# Mutating a nanobody against a putative tail protein

The target is a putative tail protein from a viral metagenome.

Target sequence: MKPGIYDFTIYQGAPFSKSIALKDADGNAVDLTGYNVRLQARESYGDSIKIIDWSSEGESPVLSIPTPGNGIINVSATPVITAGLDFEICLYDVEVYTEADADVLRILQGVVNLSKEVTI

Starting nanobody, numbered sequentially along the chain: DVQLVESGGGLVQPGGSLRLSCAASGDLSGITEMGWYRQAPGKQRELVATIDDDGSTYYADSVKGRFTISRDNAKNTVYLQMNSLRPEDTAVYYCNADIYLGPFVALEYWGQGTLVTVSS

Predicted starting complex, target first:
Amino acid sequence: MKPGIYDFTIYQGAPFSKSIALKDADGNAVDLTGYNVRLQARESYGDSIKIIDWSSEGESPVLSIPTPGNGIINVSATPVITAGLDFEICLYDVEVYTEADADVLRILQGVVNLSKEVTI
Amino acid sequence: DVQLVESGGGLVQPGGSLRLSCAASGDLSGITEMGWYRQAPGKQRELVATIDDDGSTYYADSVKGRFTISRDNAKNTVYLQMNSLRPEDTAVYYCNADIYLGPFVALEYWGQGTLVTVSS
């Protein structure tokens, strides 16, 4: 499966949300039962530092799969989260995965820009 | 981002007609499909009708012959003409737009919904 390509902008200090639908070749929803999702962003390929490291795991996750059978991934970053980001531009991808990475699928990739809050 | 605003809902008697409108604004490039879904109290949201960018339409079996989806590209507006309304058509109707980012991934946008009540 070839990942989608999408560049997006996060406005620092503002909420950021997206609804991502994963579909099969027939246009039907992909069943994500048993899957988690992660979004990582780095300033360059191979960089050990993750500027963004979001997933559907843990407490108060930024990503979620509310109804796995309908193939929808929600991104919901609060203003507190976006205010804490500090970068200009990063490379990112989104992956869905099962336990122990037995199945990993990159679904989306591109560039993320941060529109910083202004002025000193 | 895409903003979708529904209108035209209301109270109507069985056998009556109603026309819903969905006005789209924002970055509309890349929208390949728009449609209507509905959610009755206590039920899951269900597909009603879709229209793609070449004008091809799809209807759920429960509404075929009674509902017609159409588009006015000059106004960036999609319509749902609902005829021969029945009490079971009572629901909140949601407008939806998909932007495909590749063959298997789309961004989904939704309106806030408009209530249709069919009751004597």

All structures and effects on binding described here come from computer prediction, not from laboratory measurement.

## Y100W, L101Y, F104A and V105I

The predicted outcome of these four CDR3 mutations is a large loss of binding. In the starting design, binder Y100 hydrogen-bonds to target K23, and L101 rests against target Y6 and L108. Binder F104 covers target M1 and K23 through A25, while V105 meets target I107 and L108. The candidate has no reliable docking position. Removing the F104 ring may contribute, but no single mutation can be blamed.

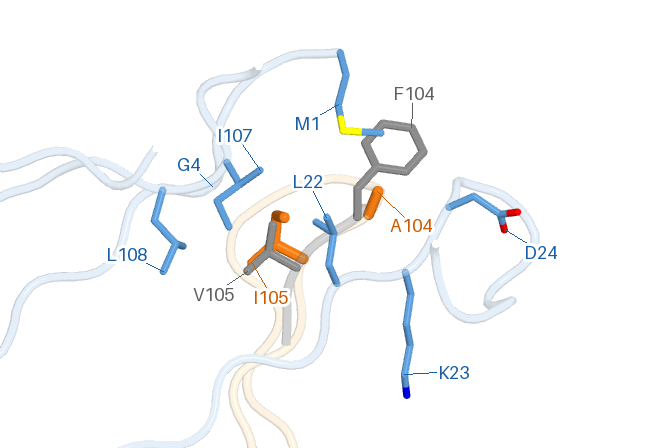
V105I and F104A near target M1, K23, I107 and L108, with old side chains gray, new ones orange and target residues blue. In every panel, a dashed line is a polar contact in that particular model; the text follows the consensus of the predictions, so the two can differ.

## D98S, Y100F, G102E and L107M

The computed verdict on this candidate is detrimental. Binder S98 cannot keep the salt bridge to target K23, and F100 still touches that lysine but has no hydroxyl to bond with it. Binder L101 also loses its backbone hydrogen bond to target I5 and its contact with target L108. M107 reaches beyond target Y6 to K18, I20 and L108, so a broader contact at one position does not guarantee a better design.

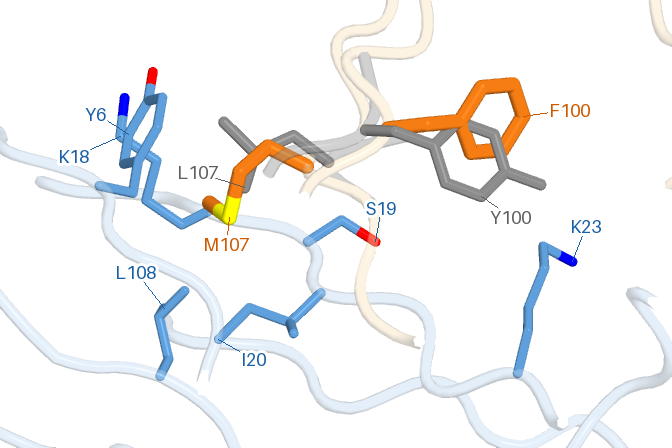
L107M and Y100F beside target Y6, K18, I20, K23 and L108.

## G102T

Given G102T, the candidate is expected to bind about as well as the best design so far, which is still the start. The threonine only brushes target K2, P3 and G4. Binder L101 gains contact with target G4, and V105 with target L22, while the side-chain bonds to target K23 and the backbone bond to target I5 disappear. It looks like an even trade, and the mutation is not kept.

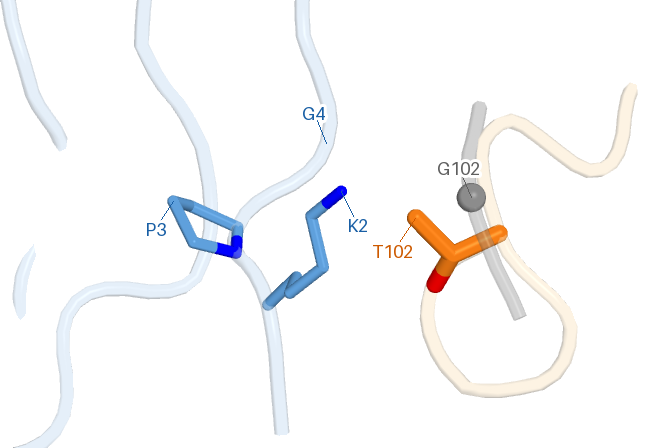
G102T next to target K2, P3 and G4.

## V105E

The modelled result of V105E is a steep drop in binding, and the complex no longer has a dependable arrangement. Binder V105 sits against target I107 and L108, both hydrophobic. A glutamate there would probably have to shed water with no charged partner to compensate. As a lone mutation, this is good evidence that the site wants a nonpolar side chain.

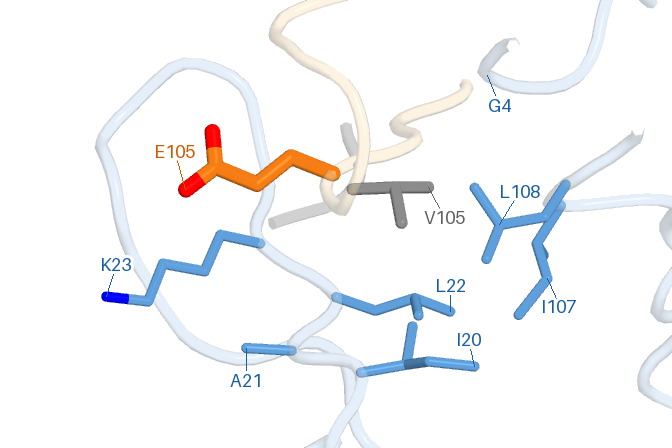
V105E among target I20, L22, I107 and L108.

## L101I, F104L, V105G and Y109D

The prediction rates this combination strongly detrimental, and no convincing complex emerges. Glycine removes the side chain that meets target I107 and L108, leucine replaces the broad ring at binder 104, and isoleucine reshapes the contact with target Y6. Binder Y109 only grazes target K18 to begin with. The lost hydrophobic surface is a plausible cause, though the effects cannot be separated.

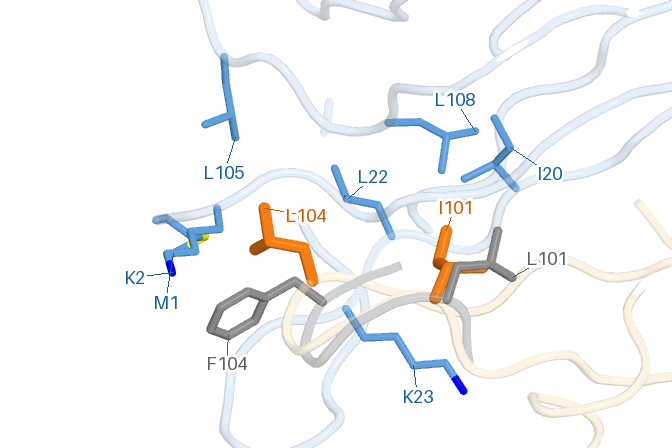
F104L and L101I with target M1, I20, L22, K23 and L108.

## G102L and F104L

With G102L and F104L, the candidate is expected to fall far short of the best design so far. The model cannot place it with confidence. Leucine may cover target M1, D24 and A25 less well than a flat ring, or the added bulk at binder 102, near target G4, may disturb the loop.

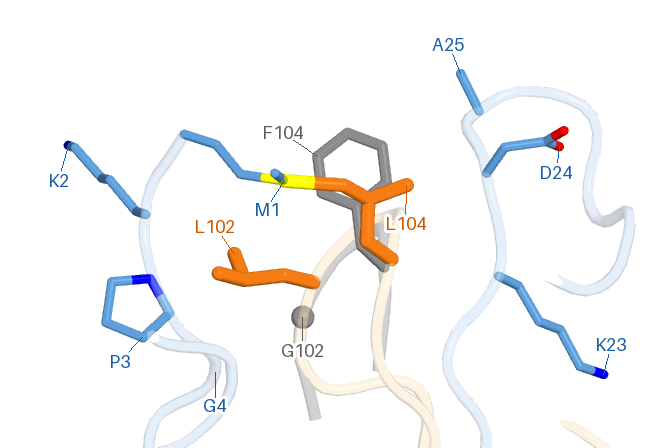
F104L and G102L by target M1 to G4 and K23 to A25.

## E108N

The predicted outcome of E108N is a gain in binding. Binder 108 keeps its backbone hydrogen bond to target S19, but now lies against target S19 and I72 instead of A21. A shorter, uncharged side chain may settle more easily on this strand. Binder Y100 loses its hydrogen bond to target K23, which suggests that bond is dispensable. This becomes the best design so far.

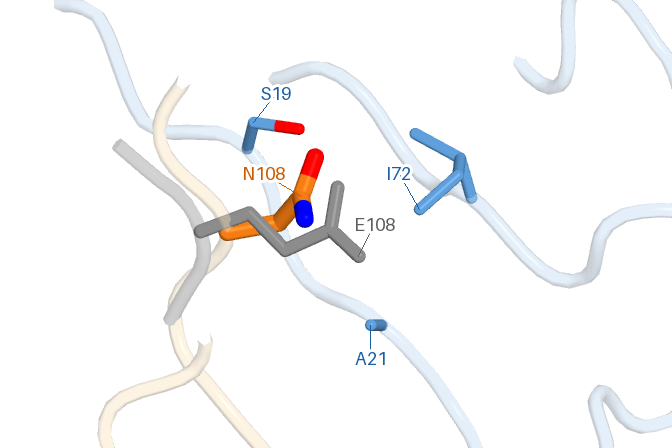
E108N alongside target S19, A21 and I72.

## Y100K, L101D, F104M and N108T

The modelled verdict here is severely detrimental, with no trustworthy binding geometry. Binder K100 brings a positive charge toward target K23, and D101 puts a negative one where leucine meets target Y6 and L108. Either could be costly, but the ring at binder 104 and the new asparagine are lost at the same time.

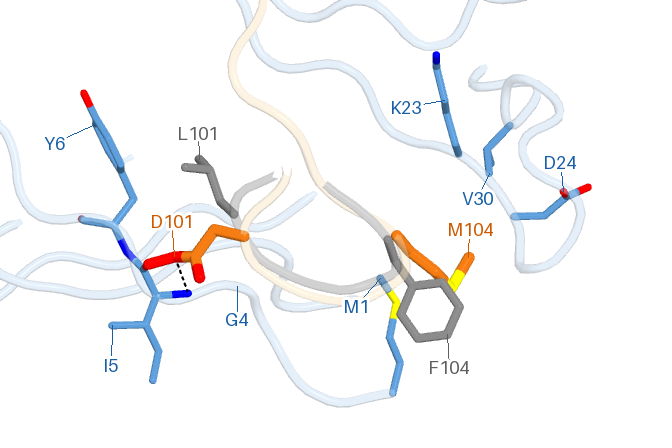
F104M and L101D near target M1, I5, Y6, K23 and D24.

## M34I and Y100F

Given this pair, the candidate is expected to bind less well than the best design so far. Binder 34, in CDR1, makes no lasting target contact as either residue, and F100 leans on target K23 just as the tyrosine does. The contacts do not explain the decline.

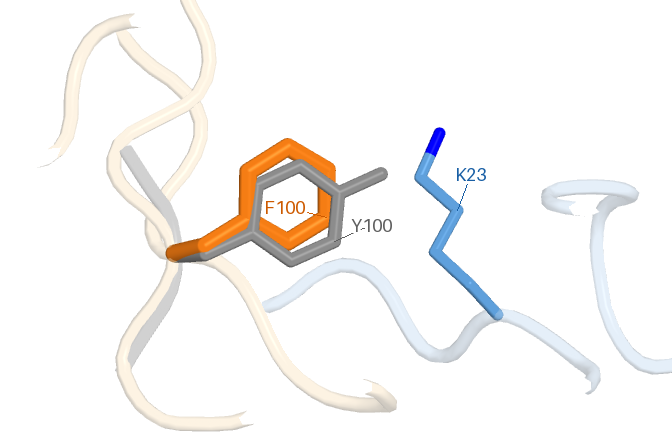
Y100F beside target K23.

## S56I

The computed effect of S56I is a loss of binding. This CDR2 position stays off the target before and after. Elsewhere, binder N108 gains a hydrogen bond to target S19 and leaves target I72, but that shift offers no clear explanation, so any effect is presumably indirect.

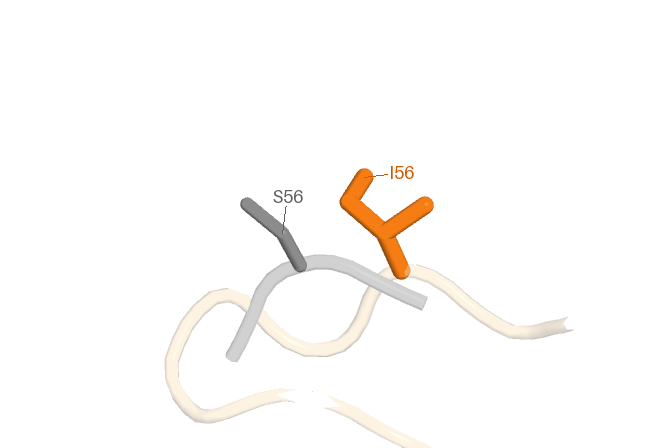
S56I, with no target residue close enough to draw.

## V105Y and A106F

The predicted verdict on these two mutations is heavily detrimental, and the docking becomes uncertain. Binder V105 fits against target I107 and L108, while A106 shares a backbone hydrogen bond with target A21. Two neighboring aromatic rings may be too bulky to let the backbones lie together, although neither is tested alone.

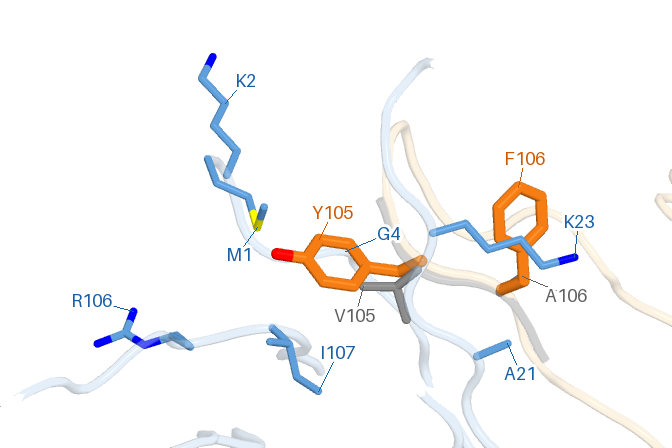
V105Y and A106F near target A21, K23, R106 and I107.

## D98L, F104K, V105I and N108E

With these four mutations, the candidate is expected to trail the best design so far. Binder L98 gives up the salt bridge to target K23. K104 keeps the backbone bond to that residue and still touches target M1 and A25, but not D24. Binder E108 retains only its backbone bond to target S19, and undoing the earlier gain likely contributes. I105 reaches target I20 as well as I107 and L108, so a slightly larger hydrophobic residue can fit there.

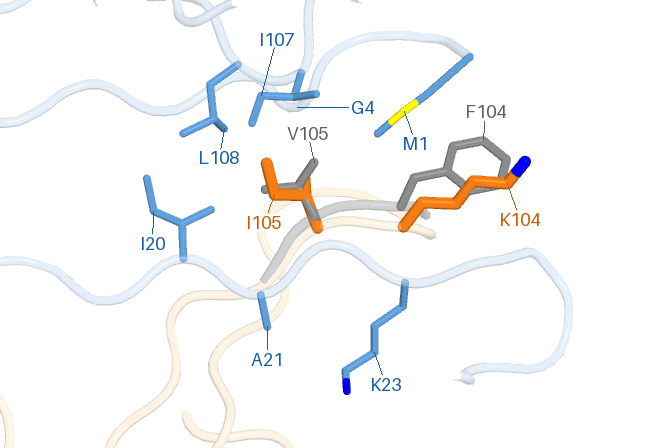
F104K and V105I with target M1, I20, K23, I107 and L108.

## D98S and F104Y

The modelled outcome of D98S with F104Y is weaker binding. Binder Y104 preserves the phenylalanine's contacts and also lies against target K23. Meanwhile, S98 loses the salt bridge to that lysine, binder Y100 moves off it, and N108 leaves target I72. The tyrosine itself appears to fit, but the pair is not carried forward.

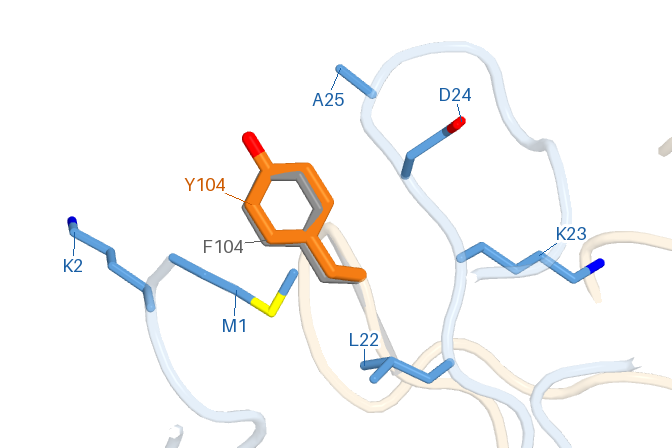
F104Y against target M1, K23, D24 and A25.

## D98L

The computed verdict on D98L alone is inconsequential. The salt bridge to target K23 vanishes, and the leucine makes only glancing contact with target A21 and K23. New contacts appear from binder framework residues Q44 and R45 to target T67 and N70, respectively. These may compensate, or the salt bridge may be worth little, as is common on solvent-exposed surfaces. The best design so far still carries only E108N.

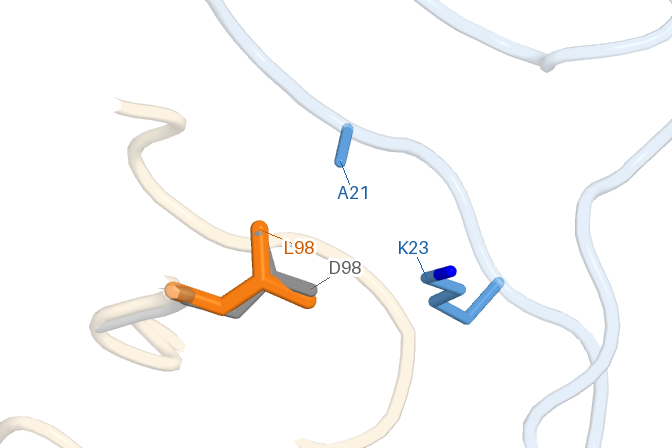
D98L near target A21 and K23.

## Y58N, D98L, G102T and F104Y

Given these four mutations, the candidate is expected to surpass the best design so far. Binder N58 is away from the target, L98 and T102 touch it only lightly, and Y104 keeps the ring's contacts with target M1, D24 and A25.

The neighbors shift too. Binder L101 gains target G4 but loses target L108 and the backbone bond to I5. Binder V105 adds target L22, and N108 trades contact with target I72 for another hydrogen bond to S19. D98L and G102T are each about neutral alone, so the gain could come from the other mutations or from the combination. All four are carried forward.

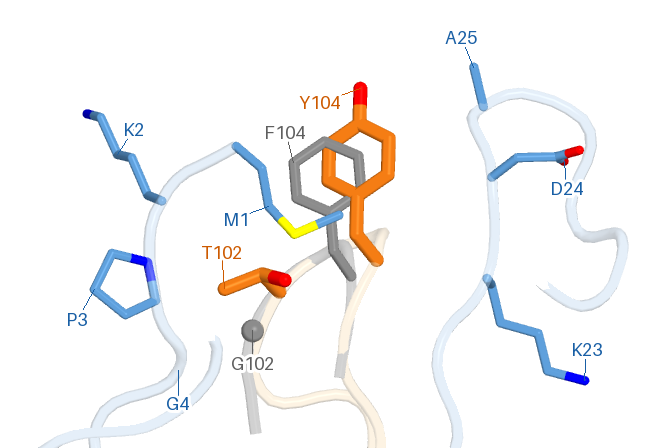
F104Y and G102T along target M1 to G4 and K23 to A25.

## L98F, Y100F, T102S and Y104V

The predicted result of this set is a major loss of binding, with no well-defined complex. Valine has much less surface than tyrosine to lay over target M1, D24 and A25, making binder 104 a reasonable suspect. Still, the mutations at binder 98 and 100 also alter the surroundings of target K23, and the cause remains open.

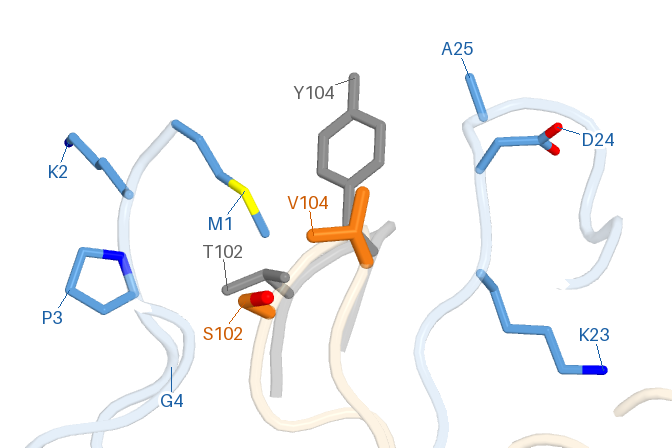
Y104V and T102S near target M1 to G4 and K23 to A25.

## L107K

The modelled verdict on L107K is strongly detrimental, and the binder no longer settles reliably on the target. Binder L107 rests on the ring of target Y6, with target I20 and K18 nearby. Methionine can occupy this spot, so the likely problem is a positive charge on a hydrophobic patch close to another lysine.

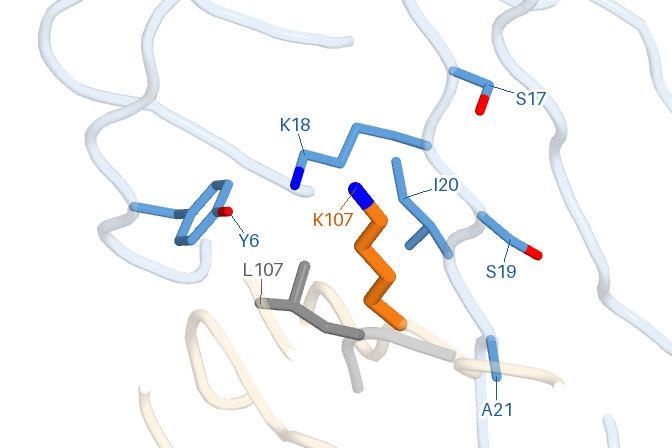
L107K near target Y6, K18 and I20, with the two designs overlaid.

## I31D and T32N

With I31D and T32N, the candidate is expected to outperform the best design so far. Neither CDR1 position holds a steady contact with the target, before or after, so the interface does not explain the gain. The more polar pair might influence how CDR1 supports CDR3, but that is a guess. Both mutations are kept.

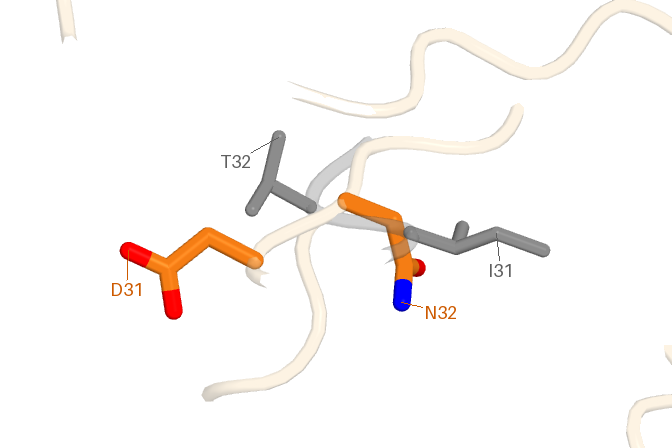
I31D and T32N with the two designs overlaid and no target residue close enough to draw.

## M34I and D54G

The computed outcome of M34I with D54G is no real change in binding. Both binder positions, in CDR1 and CDR2, remain out of steady contact with the target, which fits a neutral result. Neither mutation is adopted.

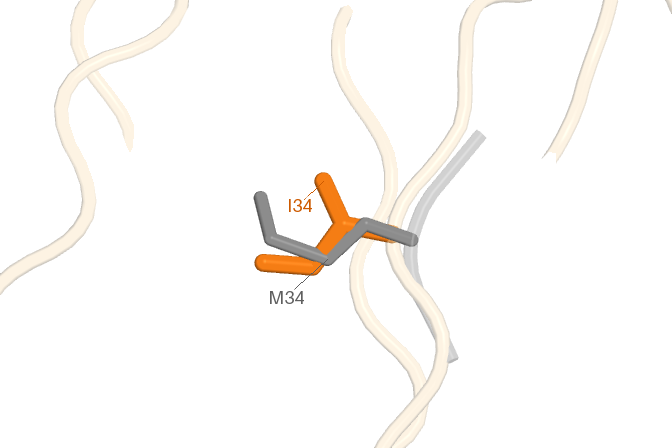
M34I, with no target residue near enough to show.

## The final design and what this target wants

The best design overall carries I31D, T32N, Y58N, D98L, G102T, F104Y and E108N. It is predicted to bind far better than the start, and its interface is modelled with confidence.

Final sequence: DVQLVESGGGLVQPGGSLRLSCAASGDLSGDNEMGWYRQAPGKQRELVATIDDDGSTNYADSVKGRFTISRDNAKNTVYLQMNSLRPEDTAVYYCNALIYLTPYVALNYWGQGTLVTVSS

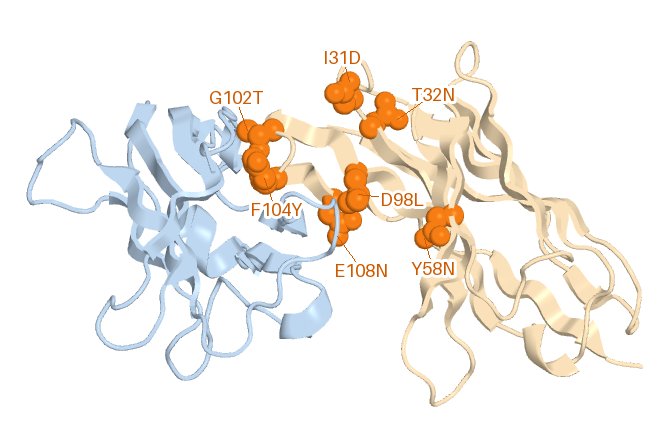
The whole final complex, with the target pale blue, the binder pale orange and side chains that differ from the start as orange spheres.

The predictions favor a CDR3 that runs along the target like an extra β-strand. Binder Y104, A106 and N108 make backbone hydrogen bonds to target K23, A21 and S19, respectively. Outside the loop, binder D1 adds a salt bridge to target K18 and a hydrogen bond to target Y6, though it is never mutated.

They also favor moderately sized hydrophobic side chains on the adjoining patch: binder V105 against target L22, I107 and L108, L107 against target Y6, and L101 against target G4 and Y6. Short, neutral asparagine is preferred over glutamate at binder 108. An aromatic ring at binder 104, over target M1, D24 and A25, also looks best, although that position only ever changes alongside others. The salt bridge from binder 98 to target K23 appears optional.

The clearest thing to avoid is charge on the hydrophobic patch, since V105E and L107K each cause a large predicted loss on their own. With less certainty, the predictions also argue against large rings at binder 105 and 106 together, small side chains at 104, and replacing L101 or Y100.